Interviewer: What surface does this nanobody cover? The target is an anti-sigma factor antagonist from a Poribacteria bacterium.

Its sequence is: MQVNVRHKGNITILDIEGKVIGADALALKSIIDQQIEAANNEAEQEEKLNLILNMERVQMMDSSGLGVLVASYTTIRRNDGRVVLLNLGGNIRSLIVMAKLMTIFDCYNTEAEAIGHFL

The starting binder is: QLQLVESGGGLVQAGGSMRLSCAASGSDDVLRMGWHRQAPGKQRELVAAIVIAYTEYDDSVKGRFTISRDNTKNTVYLQMNSLKVEDTAVYYCARTEFTKGGEKYYWGQGTQVTVSS

Designer: It covers a mostly helical face and neighbouring loop residues, a mix of nonpolar, polar and charged side chains. The structures and binding effects all come from computation, not measurement. Numbering is sequential along each chain and follows no antibody scheme.

Interviewer: How does Tyr54Phe, in the binder's CDR2, compare with the start in affinity?

Designer: It is predicted to fall short. Tyrosine lies against target Leu26, Lys29, Gly67, Val68 and Ala71. Phenylalanine lacks only the hydroxyl, which suggests that group matters, but its placement is too uncertain to show why.

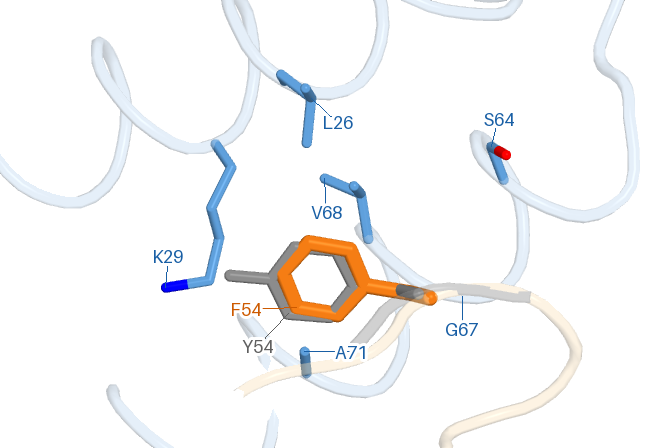
Tyr54Phe near target Leu26, Lys29 and Val68, with the old side chain gray, the new one orange and target residues blue. Only one of the repeated predictions is pictured each time, with dashes for its possible hydrogen bonds; the description keeps to bonds found in a majority of the models.

Interviewer: I need a binder at least as good as the start. Does Ile52Phe, in CDR2, clear that bar?

Designer: Yes, by a wide predicted margin, and it becomes the current lead. The ring keeps isoleucine's contacts with target Ser63, Leu66 and Gly67 and adds Val70, Ala99 and Leu101, probably fitting this largely nonpolar patch better. Binder Ala53 gains backbone hydrogen bonds to target Ser63, while binder Arg32 leaves target Val70.

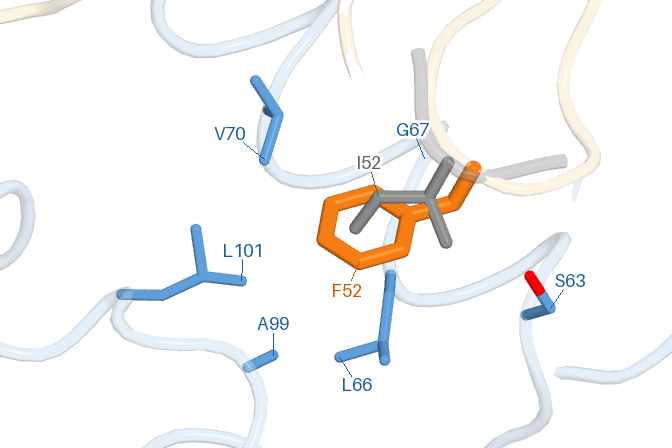
Ile52Phe with target Leu66, Val70, Ala99 and Leu101.

Interviewer: How does binding shift, if at all, with Ala53Asn next door?

Designer: It shifts downward in the prediction. Asparagine loses alanine's contact with target Ser64 and one hydrogen bond to Ser63. A small side chain may let the backbone sit closer.

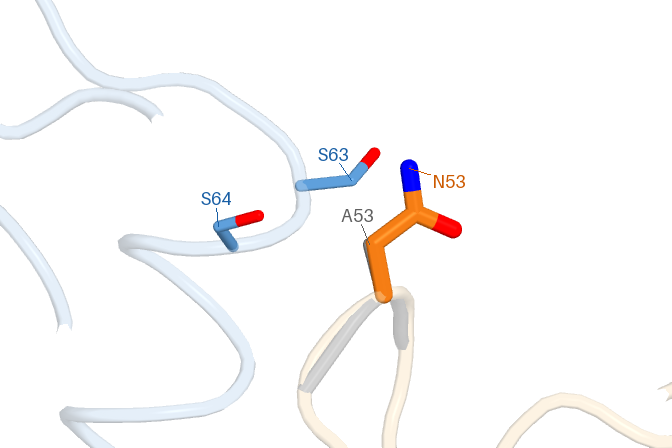
Ala53Asn with target Ser63 and Ser64.

Interviewer: Were the binder to carry Phe98Ile in CDR3, how would it fare?

Designer: It is expected to fare better, and the change stays. Phenylalanine touches target Val70, Tyr73, Thr74 and Ile104, whereas isoleucine keeps only Tyr73 and Ile104. Its compact shape may suit the site, though the contacts alone don't explain the gain.

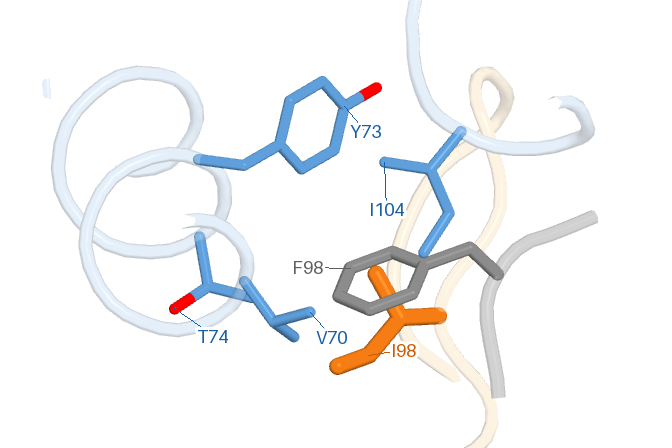
Phe98Ile with target Val70, Tyr73, Thr74 and Ile104.

Interviewer: Is Val51Leu, in CDR2, an upgrade over the current lead?

Designer: No, it's a predicted downgrade. Valine rests on target Gly67 and Val70, while the longer leucine moves to Val70 and Ala71. Valine may nestle better where glycine leaves the helix exposed.

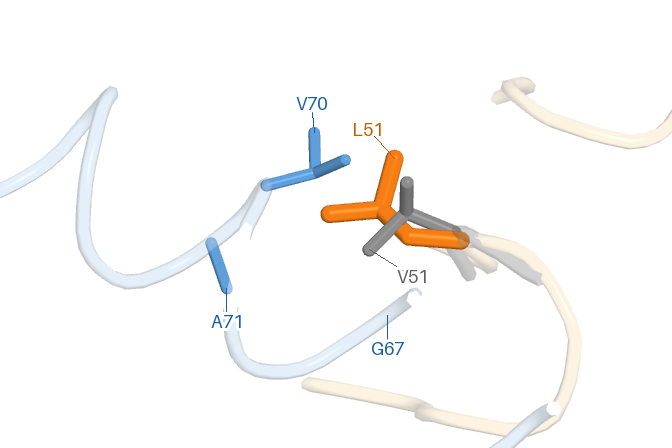
Val51Leu with target Gly67, Val70 and Ala71.

Interviewer: Does Arg32Ile, in CDR1, make a better binder?

Designer: No, the two are computed to be on par, so arginine stays. The change removes a positive charge near target Arg78, but isoleucine only grazes Val70. Any relief from repulsion brings no apparent net benefit.

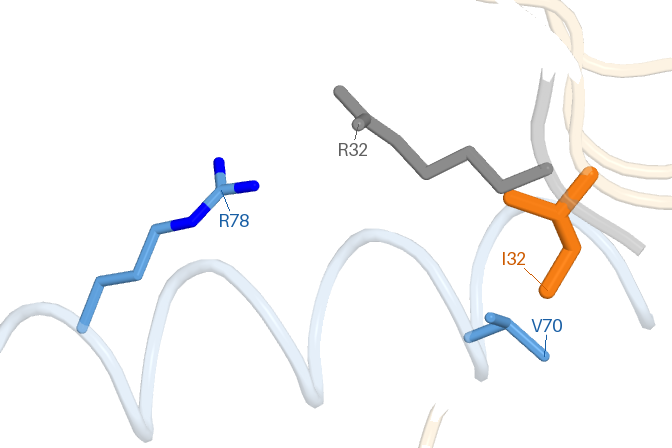
Arg32Ile with target Val70 and Arg78.

Interviewer: How does Tyr105Glu, in CDR3, compare with the current lead?

Designer: Its predicted affinity falls short. A hydrogen bond to target Arg78 becomes a salt bridge, and binder Lys100 gains a backbone hydrogen bond with target Thr103. Both look favorable, so the contacts leave the decline unexplained.

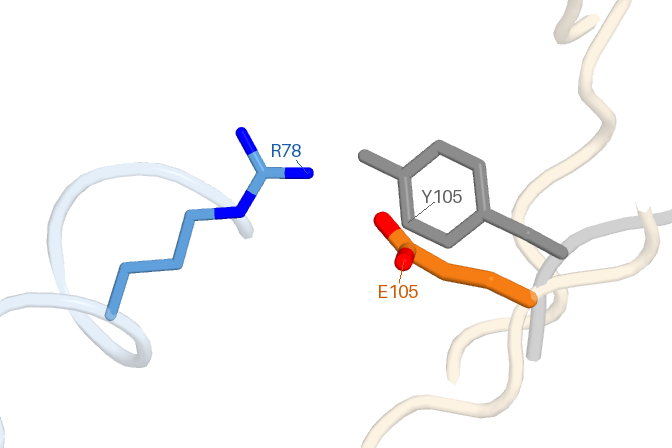
Tyr105Glu with target Arg78.

Interviewer: Does Leu31Tyr, in CDR1, at least match the current lead?

Designer: Yes, it is predicted to surpass it, and joins Phe52 and Ile98 in the current lead. Leucine brushes target Leu101 and Ile104, tyrosine makes no lasting contact, and binder Tyr105 loses its hydrogen bond to target Arg78. The benefit may be indirect, perhaps through loop shape.

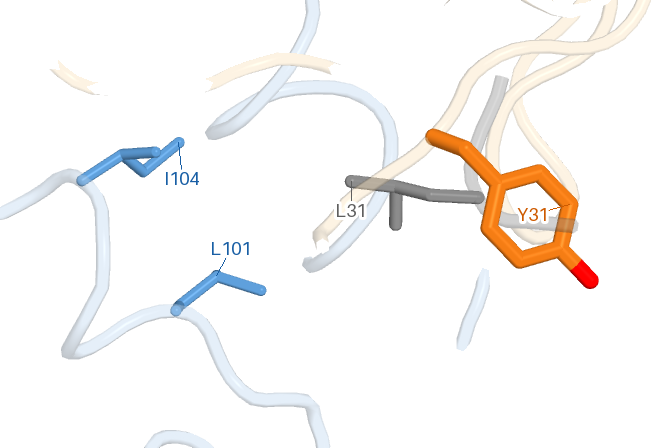
Leu31Tyr with target Leu101 and Ile104.

Interviewer: With Tyr31 in place, how does Arg32Ile shift binding, if at all?

Designer: Modelled binding shifts downward. Isoleucine removes the charge near target Arg78 and settles against Val70, and binder Glu56 gains a salt bridge to target Lys29. However, binder Val30 loses its hold on target Val70, Lys100 and Leu101, which may be why the same change is costly in this setting.

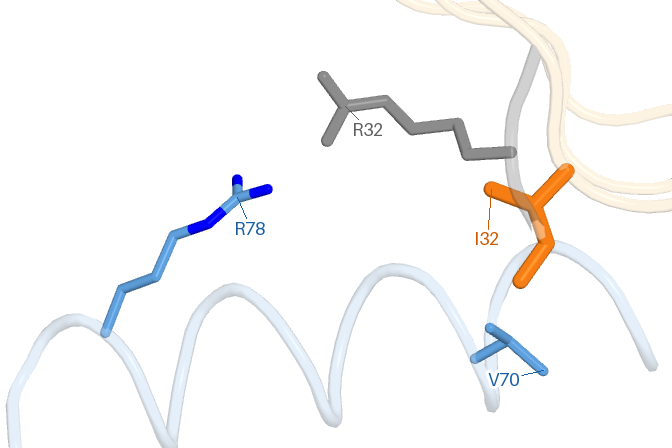
Arg32Ile with target Val70 and Arg78.

Interviewer: How would the binder fare with Phe52Leu?

Designer: Likely on par, by the prediction, so phenylalanine stays. Of the ring's contacts, leucine keeps just target Leu66 and Gly67. The ring's wider reach therefore seems dispensable.

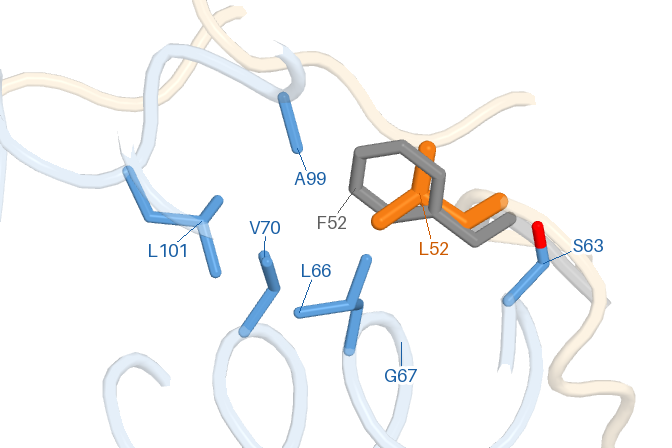
Phe52Leu with target Leu66, Gly67, Val70 and Leu101.

Interviewer: Is Tyr54Asn an upgrade?

Designer: No, it's a large predicted downgrade. Asparagine keeps target Gly67 but gives up Leu26, Lys29, Val68 and Ala71, and binder Ala53 loses a hydrogen bond to target Ser63. A short polar side chain apparently cannot replace tyrosine's broad coverage.

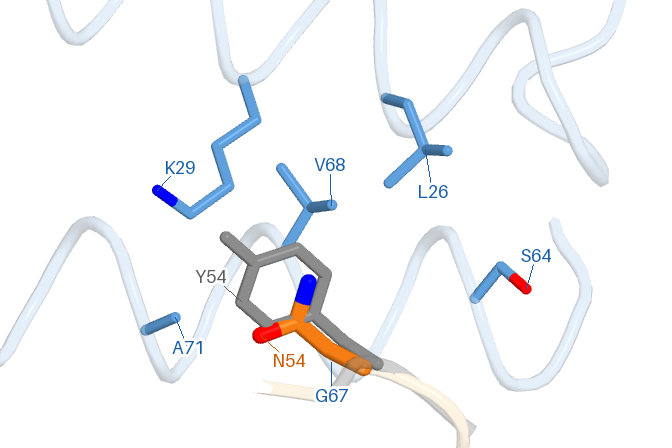
Tyr54Asn with target Leu26, Lys29, Gly67, Val68 and Ala71.

Interviewer: Is the variant with Asp29Tyr, in CDR1, a better binder?

Designer: No, they are predicted to be level, and aspartate stays. Neither residue touches the target consistently, which fits that indifference.

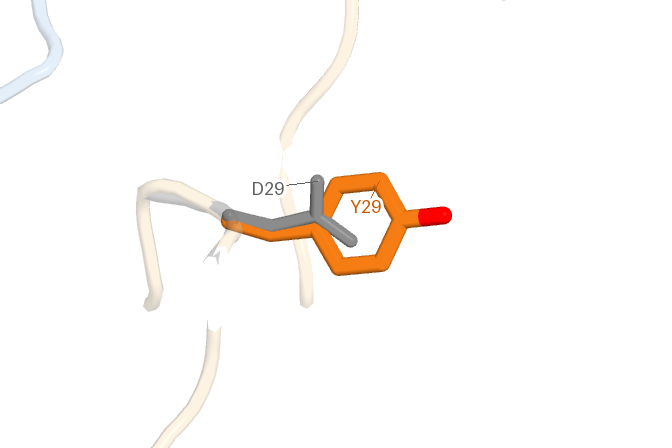
Asp29Tyr, with no target residue close enough to draw.

Interviewer: How does Ser27Asp, in the same loop, compare?

Designer: Its computed affinity closely matches that of the current lead, which stands. Serine's backbone hydrogen bond to target Lys100 disappears, while binder Tyr105 regains its bond to target Arg78. The two may offset each other.

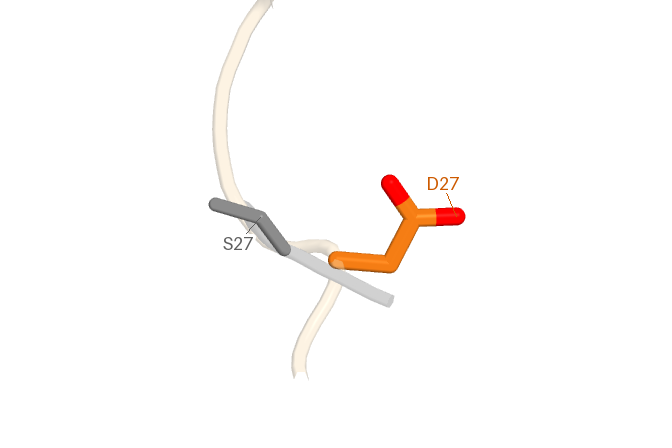
Ser27Asp, with no target residue near enough to show.

Interviewer: Does Ile98Leu clear the bar set by the current lead?

Designer: No, it is predicted to fall far short. Isoleucine here touches target Tyr73, Thr74 and Ile104, but leucine keeps only Ile104. Binder Glu103 also loses target Thr74, although the CDR3 backbone gains hydrogen bonds to target Tyr73. These side chains are isomers, so shape is the likely cause.

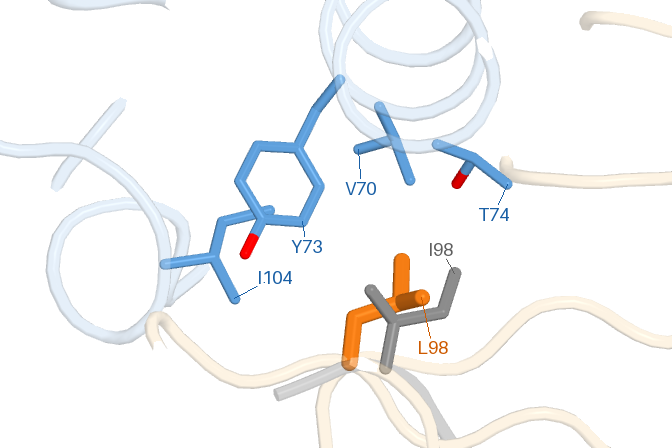
Ile98Leu with target Tyr73, Thr74 and Ile104.

Interviewer: Does binding shift with Phe52Met?

Designer: It doesn't shift appreciably in the prediction, and phenylalanine remains. Methionine keeps target Leu66, Gly67 and Ala99 while losing Ser63, Val70 and Leu101. A flexible hydrophobic chain seems sufficient.

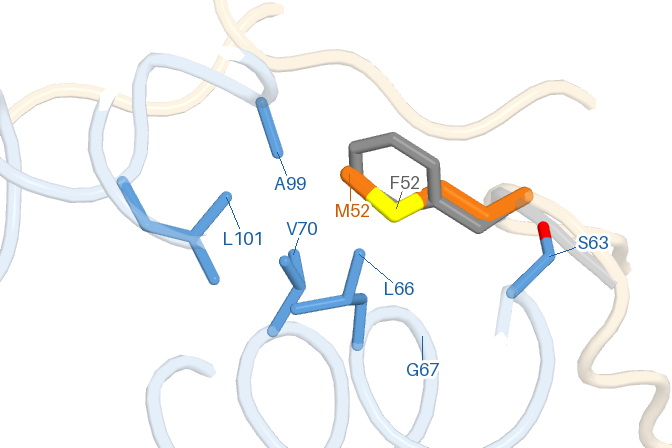
Phe52Met with target Leu66, Gly67 and Ala99.

Interviewer: Were the binder to carry Phe52Thr, how would it fare?

Designer: It is expected to fare far worse. Threonine trades the ring's packing for hydrogen bonds to the backbone of target Ser63 and Gly67, and binder Ala53 loses its bonds to Ser63. Threonine is polar and, like the starting isoleucine, branches next to the backbone. Both lack those Ala53 bonds, so that branching may hinder the loop's fit.

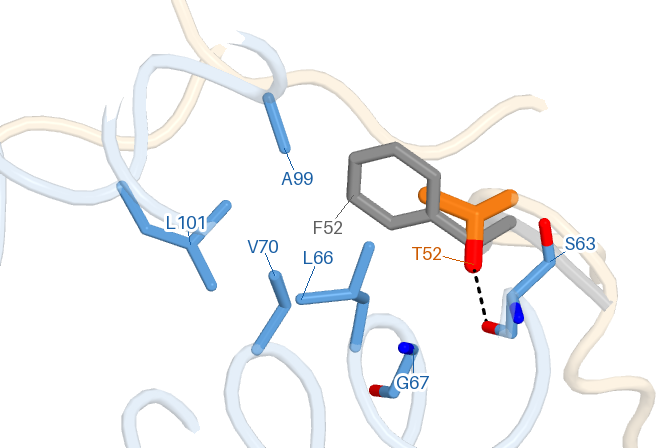
Phe52Thr with target Ser63, Leu66 and Gly67.

Interviewer: Is Glu56Leu, in CDR2, an upgrade?

Designer: No, it's a steep predicted downgrade. Glutamate only skims target Lys29 and Ala71, and leucine finds no stable contact. Yet the binder shifts position, and its Val30 leaves target Val70, Lys100 and Leu101. A negative charge near Lys29 may help orient it, though such light contact hardly explains so large an effect.

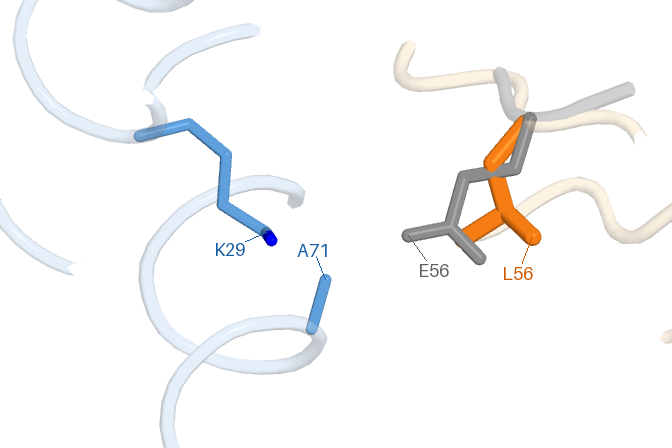
Glu56Leu with target Lys29 and Ala71.

Interviewer: Which design ranks best overall?

Designer: The one carrying Leu31Tyr, Ile52Phe and Phe98Ile. It is predicted to bind far better than the start, with a confidently modelled interface.

Its sequence is: QLQLVESGGGLVQAGGSMRLSCAASGSDDVYRMGWHRQAPGKQRELVAAIVFAYTEYDDSVKGRFTISRDNTKNTVYLQMNSLKVEDTAVYYCARTEITKGGEKYYWGQGTQVTVSS

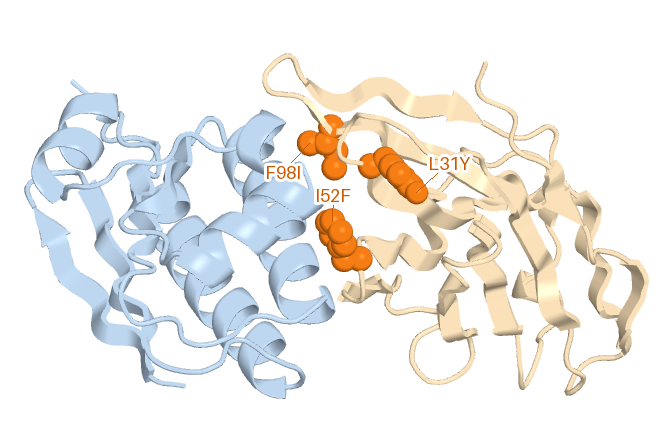
The final complex, with the target pale blue, the binder pale orange and the side chains that differ from the start as orange spheres.

Interviewer: What does this target want from a binder?

Designer: The predictions favor a closely fitted CDR2 over the target helix around Gly67. Binder position 52 needs a sizeable hydrophobic side chain that doesn't branch next to the backbone: phenylalanine, leucine or methionine. Around it, they prefer compact Val51, small Ala53, Tyr54 with both ring and hydroxyl, and acidic Glu56.

In CDR3 they favor isoleucine at 98, against target Tyr73, Thr74 and Ile104, and in CDR1 tyrosine at 31, despite its lack of steady contact. Binder Val30 adds nonpolar packing, and binder Lys100 and Glu103 form salt bridges with target Asp106 and Arg78 respectively, though no variant tests those three positions directly.

On the binder, the predictions argue most strongly against threonine or isoleucine at 52, asparagine at 54, and leucine at 56 or 98. They also discourage isoleucine at 32 alongside Tyr31, and glutamate at 105, even though each brings a new salt bridge.